The surface this binder covered was a patch where a helix of the target lay beside its last strand, close to both ends of the chain. Its middle was hydrophobic, and charged and polar side chains lined its edge. The target was a GIY-YIG nuclease family protein from Candidatus Bathyarchaeota archaeon, and the binder was a three-helix minibinder of 63 residues. All structures and binding effects here were model predictions, and experiments might show otherwise.

The target's sequence was: MKGVYTLIINVKKDFKTKIGSLGIIEFKKGVYLYTGSGIGVSSSIEDRIKRHVTRKKKKFWHIDYLLSDDNEAKSIAAVASKSNKAYECLINNLILKHFNGEVLKGFGSSDCFCEAHLIKINNSKINEVISELKIVYMQAKLKPFILTFI

The binder started as: MSPEDRLQVRQLRLVRVAFIQVEEGLTDAQAARLVRLARRYSREEGDEGDHDDIVRRAIAAVR

Folding the sequences together gives this model.
Amino acid sequence: MKGVYTLIINVKKDFKTKIGSLGIIEFKKGVYLYTGSGIGVSSSIEDRIKRHVTRKKKKFWHIDYLLSDDNEAKSIAAVASKSNKAYECLINNLILKHFNGEVLKGFGSSDCFCEAHLIKINNSKINEVISELKIVYMQAKLKPFILTFI
Amino acid sequence: MSPEDRLQVRQLRLVRVAFIQVEEGLTDAQAARLVRLARRYSREEGDEGDHDDIVRRAIAAVR
């Protein structure tokens, strides 16, 4: 399936880790939203999401460093939608409007004009976060569905 | 198998189930039931369960 998704990442404790070329970054306890896509010829959002929950993998993307099994960051859910278009920047802008959040600058692909694909939010109530993400996706005229990993 | 490896197997099953609900055109009620059944079957069979069989049985049970 080609499309777009947003991971809901829970950080249980403050920690520092190296994020590829970004160097050592501090992650505060809380909820983070990571938006990615799979619209290329060999891409699928199912494979992307499976990679994000895979504990041991070769680190390639910034998100792989954050979700390393040595870190306090775990993927707990996602909201996803089928799409043939690149929606990452639109979804990130809508997330910033819907959540009182903080952008982690430079986190994610350098191929996009978005500042970052990782946003720290202040809401820790996961069911509320999922509901707001569904609204964000529907506002983008997408048909969201929910994944839970717990 | 480690507890972390068992959790990962369960998580991968849940990802596959979520995409199947969209591919099969399940209603919200059927999809919620599918997820509950897939979680239950994964707990009962542990890390030795066949992914395709667990999913197939869960789909059959919600239809």

The binder's first helix made most of the contacts. Its Leu12, Leu14, Val15, Ala18, Phe19 and Val22 lay across the target's Met1, Ile45, Ile49, Val53, Phe145, Leu147 and Phe149. At the edge, binder Asp5 and Arg16 formed salt bridges with target Arg55 and Glu46, while binder Gln8 and Gln11 hydrogen-bonded to the target's backbone. Each trial made one or more swaps in the best binder so far, which I'll call the working design.

Trial 1 was Gln8Glu, and its predicted interface was about as good as the starting one. On the first helix, Gln8 had rested against target Thr54 and hydrogen-bonded to the backbone of target Arg55. Glutamate kept both contacts, presumably because it has nearly the same length and shape. The added charge brought no clear advantage, so the working design kept its glutamine.

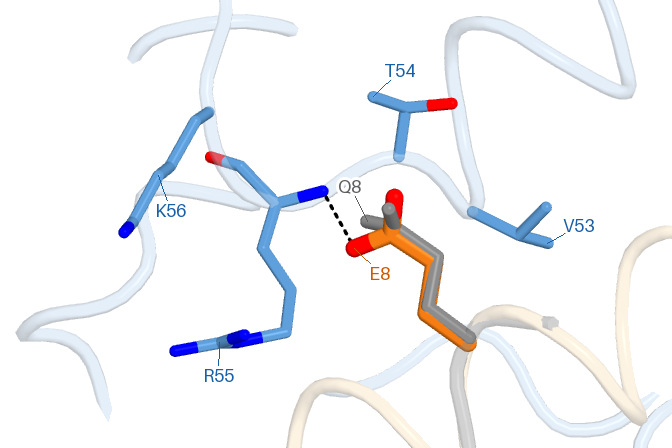
Gln8Glu beside target Val53, Thr54, Arg55 and Lys56, with the old side chain in gray, the new one in orange and target residues in blue. These views use one predicted model apiece and draw its polar contacts as dashes; the description keeps to bonds found in a majority of the models.

Trial 2 made Phe19Tyr, and predicted binding went down sharply. Phe19, farther along the same helix, had nestled among target Met1, Ile45, Glu46, Ile49, Phe145 and Leu147. With tyrosine, the binder could not be placed reliably. Tyrosine adds only a hydroxyl, so one reading is that this largely greasy pocket lacked either the room or a hydrogen-bond partner for it. The swap was dropped.

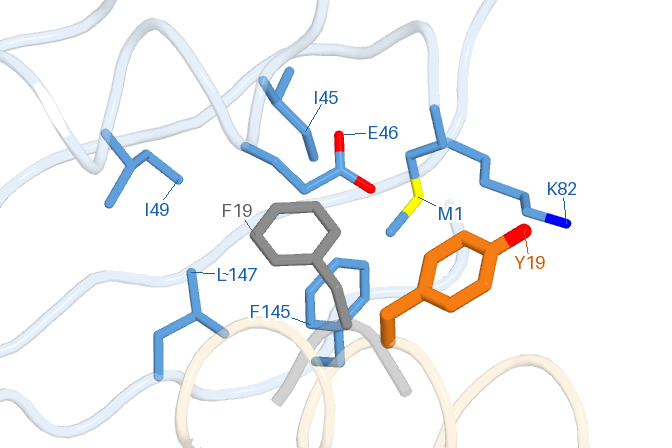
Phe19Tyr among target Met1, Ile45, Glu46, Ile49, Phe145 and Leu147.

In trial 3, Leu37Arg made the binder superior to the working design in predicted binding. Position 37 was on the second helix, and neither side chain made lasting contact with the target. Elsewhere, binder Arg39 lost its hydrogen bonds to target Thr148 and the backbone of Ile150, and binder Arg16 came near the like charge of target Lys50. Those changes did not explain the gain, but Arg37 was carried forward.

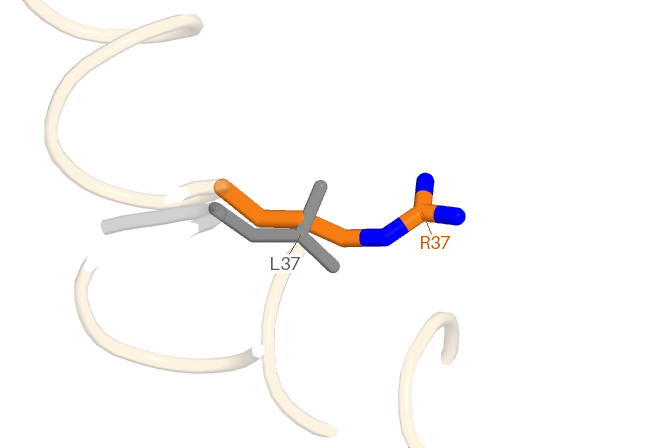
Leu37Arg, with no target residue near enough to be drawn.

Phe19Asn, in trial 4, appeared to impair modelled binding severely. No dependable bound arrangement emerged, and the swap was discarded. Asparagine is small and polar, so it probably could not replace the broad nonpolar face that the ring had offered to the target's helix and strand.

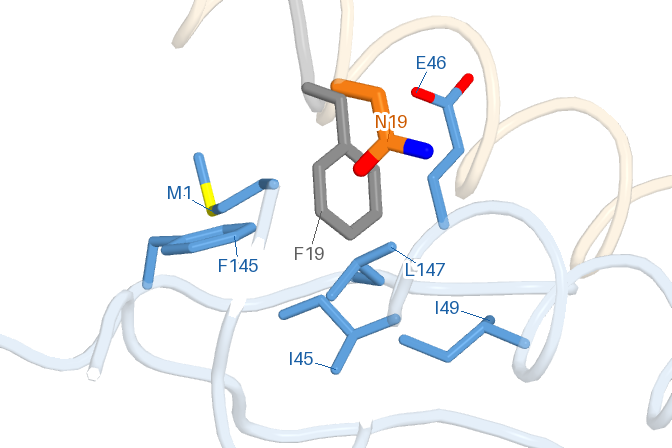
Phe19Asn with target Met1, Ile45, Glu46, Ile49, Phe145 and Leu147.

Trial 5 combined Gln11Tyr+Phe19Asn, and the computed interface was far worse than the working design's. Gln11, on the first helix, had touched target Val53 and Phe149 and hydrogen-bonded to the latter's backbone. Now the binder sat differently, with Tyr11 just grazing target Ile150 and Asn19 holding no steady contact. Phe19Asn had already caused a large drop alone, so the tyrosine's own effect was unclear. Neither swap was kept.

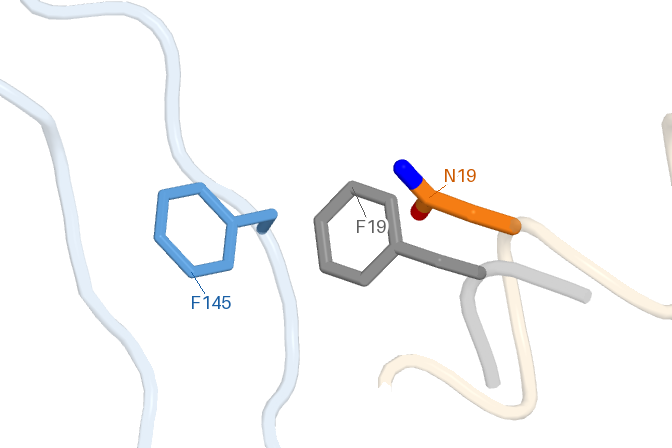
The Phe19Asn swap, shown with target Phe145.

When trial 6 made Gln11Arg+Arg16Gly+Ala18Leu+Phe19Asn, expected binding fell steeply. All four sites were on the first helix. Besides replacing Gln11 and Phe19, the set removed the arginine that paired with target Glu46 and enlarged the alanine that lay against target Leu147. The resulting complex was too uncertain to read. Glycine may also have weakened the helix, but Phe19Asn could have been enough, and the working design stood.

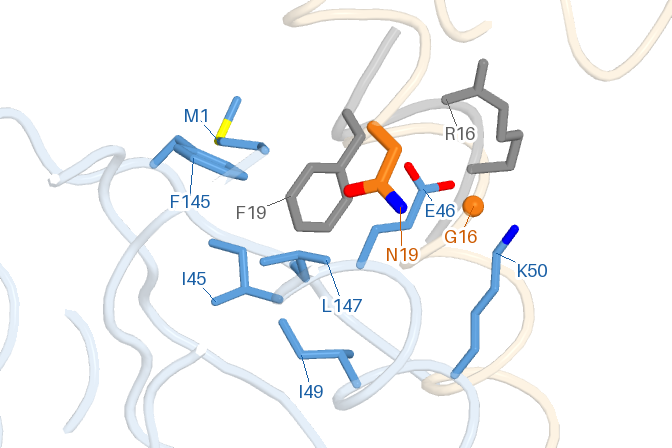
Phe19Asn and Arg16Gly, with target residues including Glu46, Ile49, Lys50 and Phe145.

In trial 7, Gln8Asn+Glu23Ile left the binder far inferior in predicted binding, with no trustworthy placement. Asparagine is one carbon shorter than glutamine and might not have reached the backbone of target Arg55. Binder Glu23 had sat near the like charge of target Glu46, so removing it might seem helpful, but isoleucine also put a branched, greasy group near the helix's end. The two effects could not be separated, and both swaps were dropped.

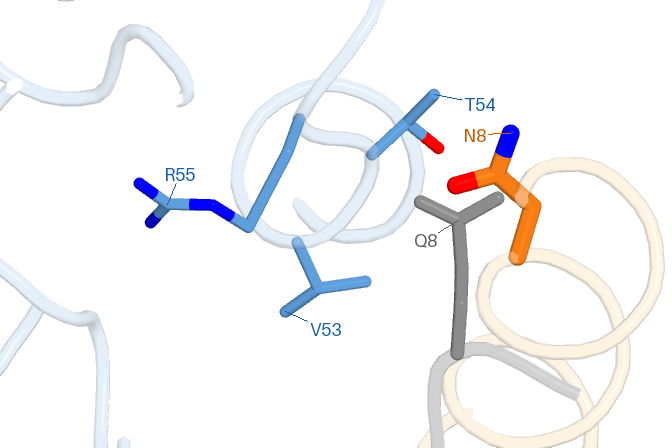
Gln8Asn beside target Val53, Thr54 and Arg55.

Trial 8, Leu7Val+Val15Ile+Arg16Lys+Ala18Val, appeared to have little effect on computed binding. On the first helix, Ile15 kept valine's contacts with target Ile49, Lys50, Leu147 and Phe149 and added Val53. Val18 reached target Phe145 as well as Leu147, and binder Glu23 came to touch target Met1. Against that, Lys16 lost the salt bridge to target Glu46, Val7 lost a faint touch on target Phe149, and binder Gln11 left target Val53. Gains and losses may have cancelled, and the working design was unchanged.

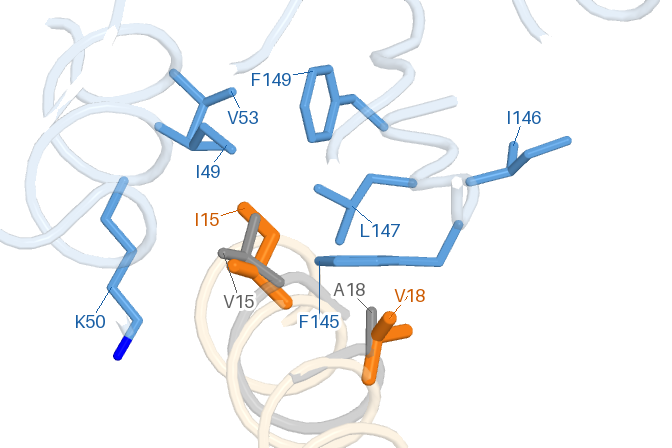
Val15Ile and Ala18Val, with target residues including Ile49, Val53, Phe145, Leu147 and Phe149.

For trial 9, Thr27Ser+Glu48Asp+Asp50Glu+Asp52Pro, the predicted interface was better than the working design's. Binder loop positions 27 and 48, and position 52 on the third helix, had no regular target contact before or after. The visible change was at binder loop position 50, where glutamate formed a salt bridge with the target's Lys50. Its extra carbon plausibly supplied the reach that aspartate lacked, although no single swap could be credited. All four were carried forward.

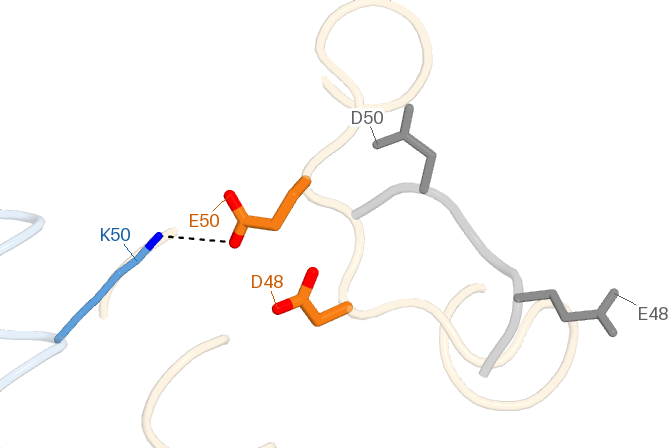
The binder's Asp50Glu and Glu48Asp, shown with the target's Lys50.

With Phe19Val in trial 10, modelled binding went far down, and the binder found no convincing position. Valine is hydrophobic but short, which suggested that greasiness alone was insufficient: the side chain probably had to span the pocket from target Ile45 and Ile49 to Phe145 and Leu147. Phenylalanine stayed.

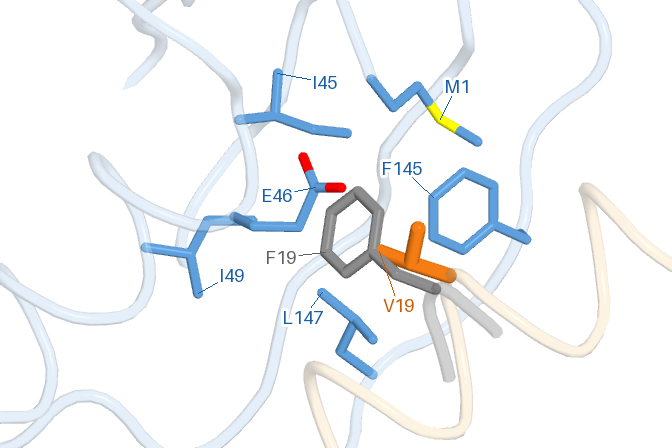
Phe19Val amid target Met1, Ile45, Glu46, Ile49, Phe145 and Leu147.

Trial 11 brought Glu4Gln+Arg16Lys+Phe19Leu+Glu23Lys, which made the binder much inferior in expected binding. Binder Glu4 had leaned on target Arg55, Arg16 had paired with target Glu46, and Glu23 had touched target Met1. The new contacts could not be established. Lys23 might in principle have attracted target Glu46, while leucine may have filled the pocket less well than a flat ring. With four swaps on the first helix, the cause stayed open, and the set was rejected.

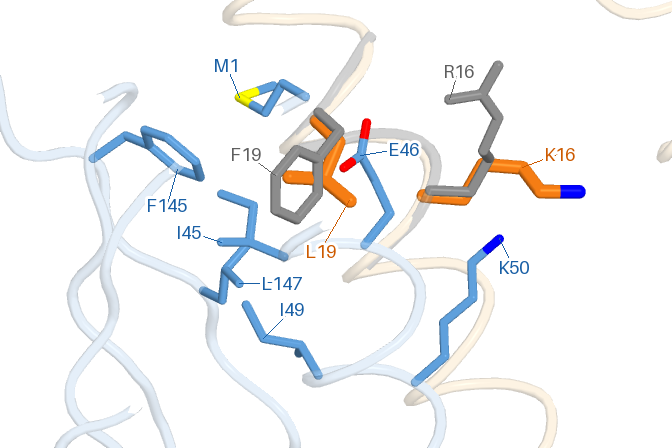
Phe19Leu and Arg16Lys, with target residues including Ile45, Glu46, Ile49, Lys50 and Phe145.

In trial 12, Gln8Thr+Ala18Thr+Gly25Pro+Arg56Glu appeared to impair predicted binding greatly, leaving no reliable complex. Threonine shortened the side chain that had reached target Thr54 and Arg55, and at position 18 it introduced a hydroxyl where alanine had met target Leu147. Binder Gly25, in a loop, and Arg56, on the third helix, had no steady target partners, though proline could have strained the loop. Any of these might have contributed, and none was kept.

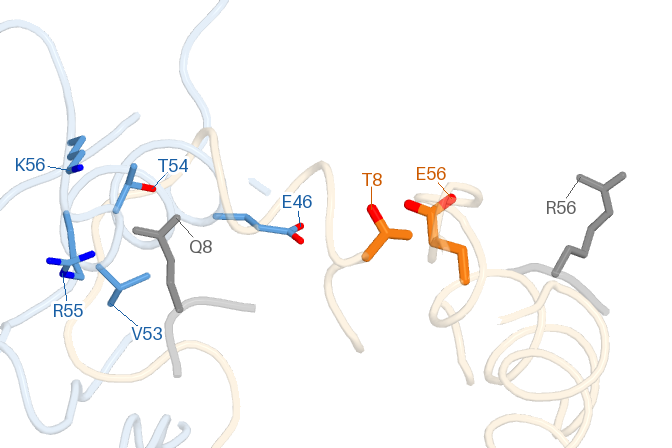
The binder's Gln8Thr and Arg56Glu, with target Glu46, Val53, Thr54, Arg55 and Lys56.

Trial 13 was Glu4Tyr+Asp5Thr, and its computed interface was worse than the working design's. At the start of the first helix, Tyr4 lay against target Thr54 instead of Arg55, and Thr5 gave up the salt bridge to Arg55. Binder Gln8 moved its hydrogen bond from the backbone of target Arg55 to that of Thr54, and binder Leu12 shifted from target Val53 to Thr54. Losing two acids beside a basic target loop probably loosened this end, and the pair was set aside.

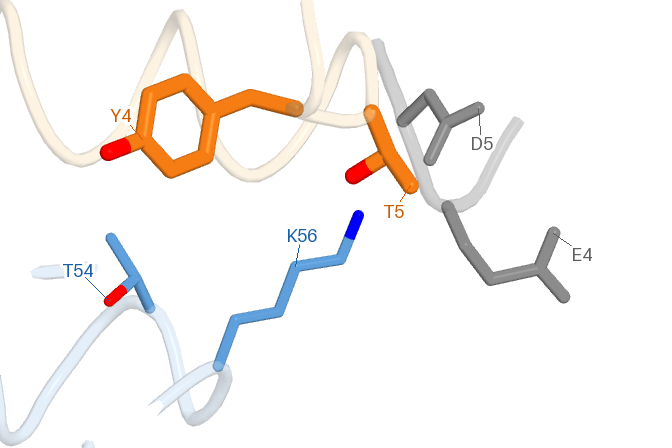
Glu4Tyr and Asp5Thr near target Thr54 and Lys56.

Once trial 14 made Glu45His+Arg56Asp, predicted binding went up. These binder positions, on the second and third helices, made no sustained target contact in either form. Binder Leu14 gained contact with target Phe149, which may have helped, but the contacts did not show how either swap produced the gain. Both joined the working design.

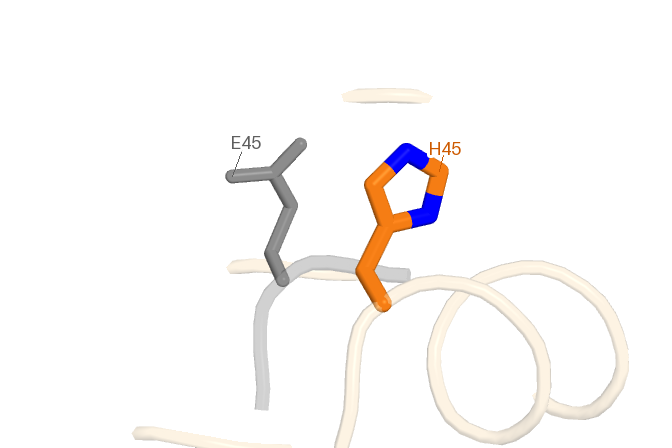
The binder's Glu45His, with no target residue close enough to show.

Trial 15 tried Phe19Val on this updated binder, and in modelled binding it was far inferior. The ring's contacts with the target's helix and strand again gave way to an uncertain placement. The newly adopted swaps evidently did not make up for the smaller side chain, and Phe19 was retained.

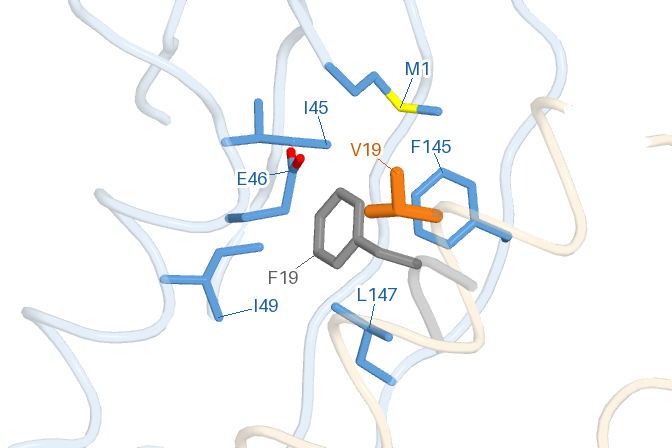
Phe19Val beside target Met1, Ile45, Glu46, Ile49, Phe145 and Leu147.

In trial 16, Phe19Val+Val22Ile appeared to weaken predicted binding drastically. Binder Val22, a helical turn beyond Phe19, had shared its target partners Met1 and Phe145. A larger neighbour might conceivably have filled some of the vacated space, but no credible bound structure emerged to suggest so. Both swaps were discarded.

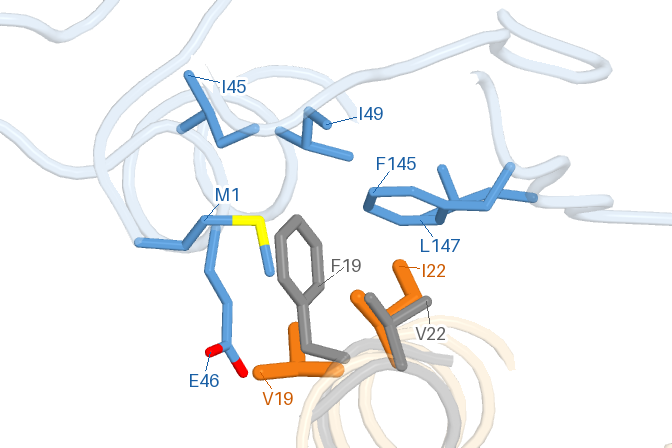
Phe19Val and Val22Ile with target Met1, Ile45, Glu46, Ile49, Phe145 and Leu147.

The best design overall was therefore the one from trial 14, carrying Thr27Ser+Leu37Arg+Glu45His+Glu48Asp+Asp50Glu+Asp52Pro+Arg56Asp. Its interface was confidently modelled, and its predicted binding was far better than the start's.

Its sequence was: MSPEDRLQVRQLRLVRVAFIQVEEGLSDAQAARLVRRARRYSREHGDDGEHPDIVDRAIAAVR

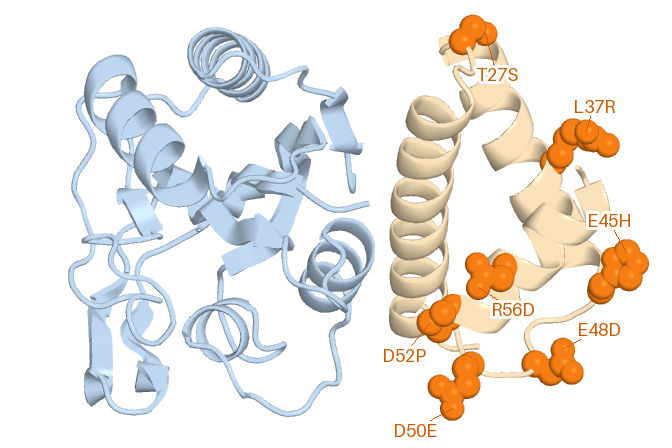
The whole final complex, with the target in pale blue, the binder in pale orange and side chains that differ from the start as orange spheres.

So what did this target want? The predictions favored a helix that set phenylalanine at position 19 into the pocket around target Ile45, Ile49, Phe145 and Leu147. Nonpolar side chains at binder positions 12, 14, 15, 18 and 22 extended that contact, and slightly larger ones at 15 and 18 were tolerated in one combination. Around them, binder Gln8, Arg10 and Gln11 hydrogen-bonded to the target's backbone at Arg55, Ile150 and Phe149, and binder Arg16 paired with target Glu46. Glutamate served about equally at position 8.

The predictions disfavored tyrosine, asparagine or valine at position 19. They also disfavored combinations that put leucine there, shortened position 8, or removed the acids at 4 and 5. Every gain came from swaps outside the first helix, for largely unexplained reasons; even the salt bridge from binder Glu50, like that from Asp5, was absent from the final interface. What the predictions favored was keeping the first helix's aromatic anchor, nonpolar face and long polar edge residues, while varying the loops and helices around it.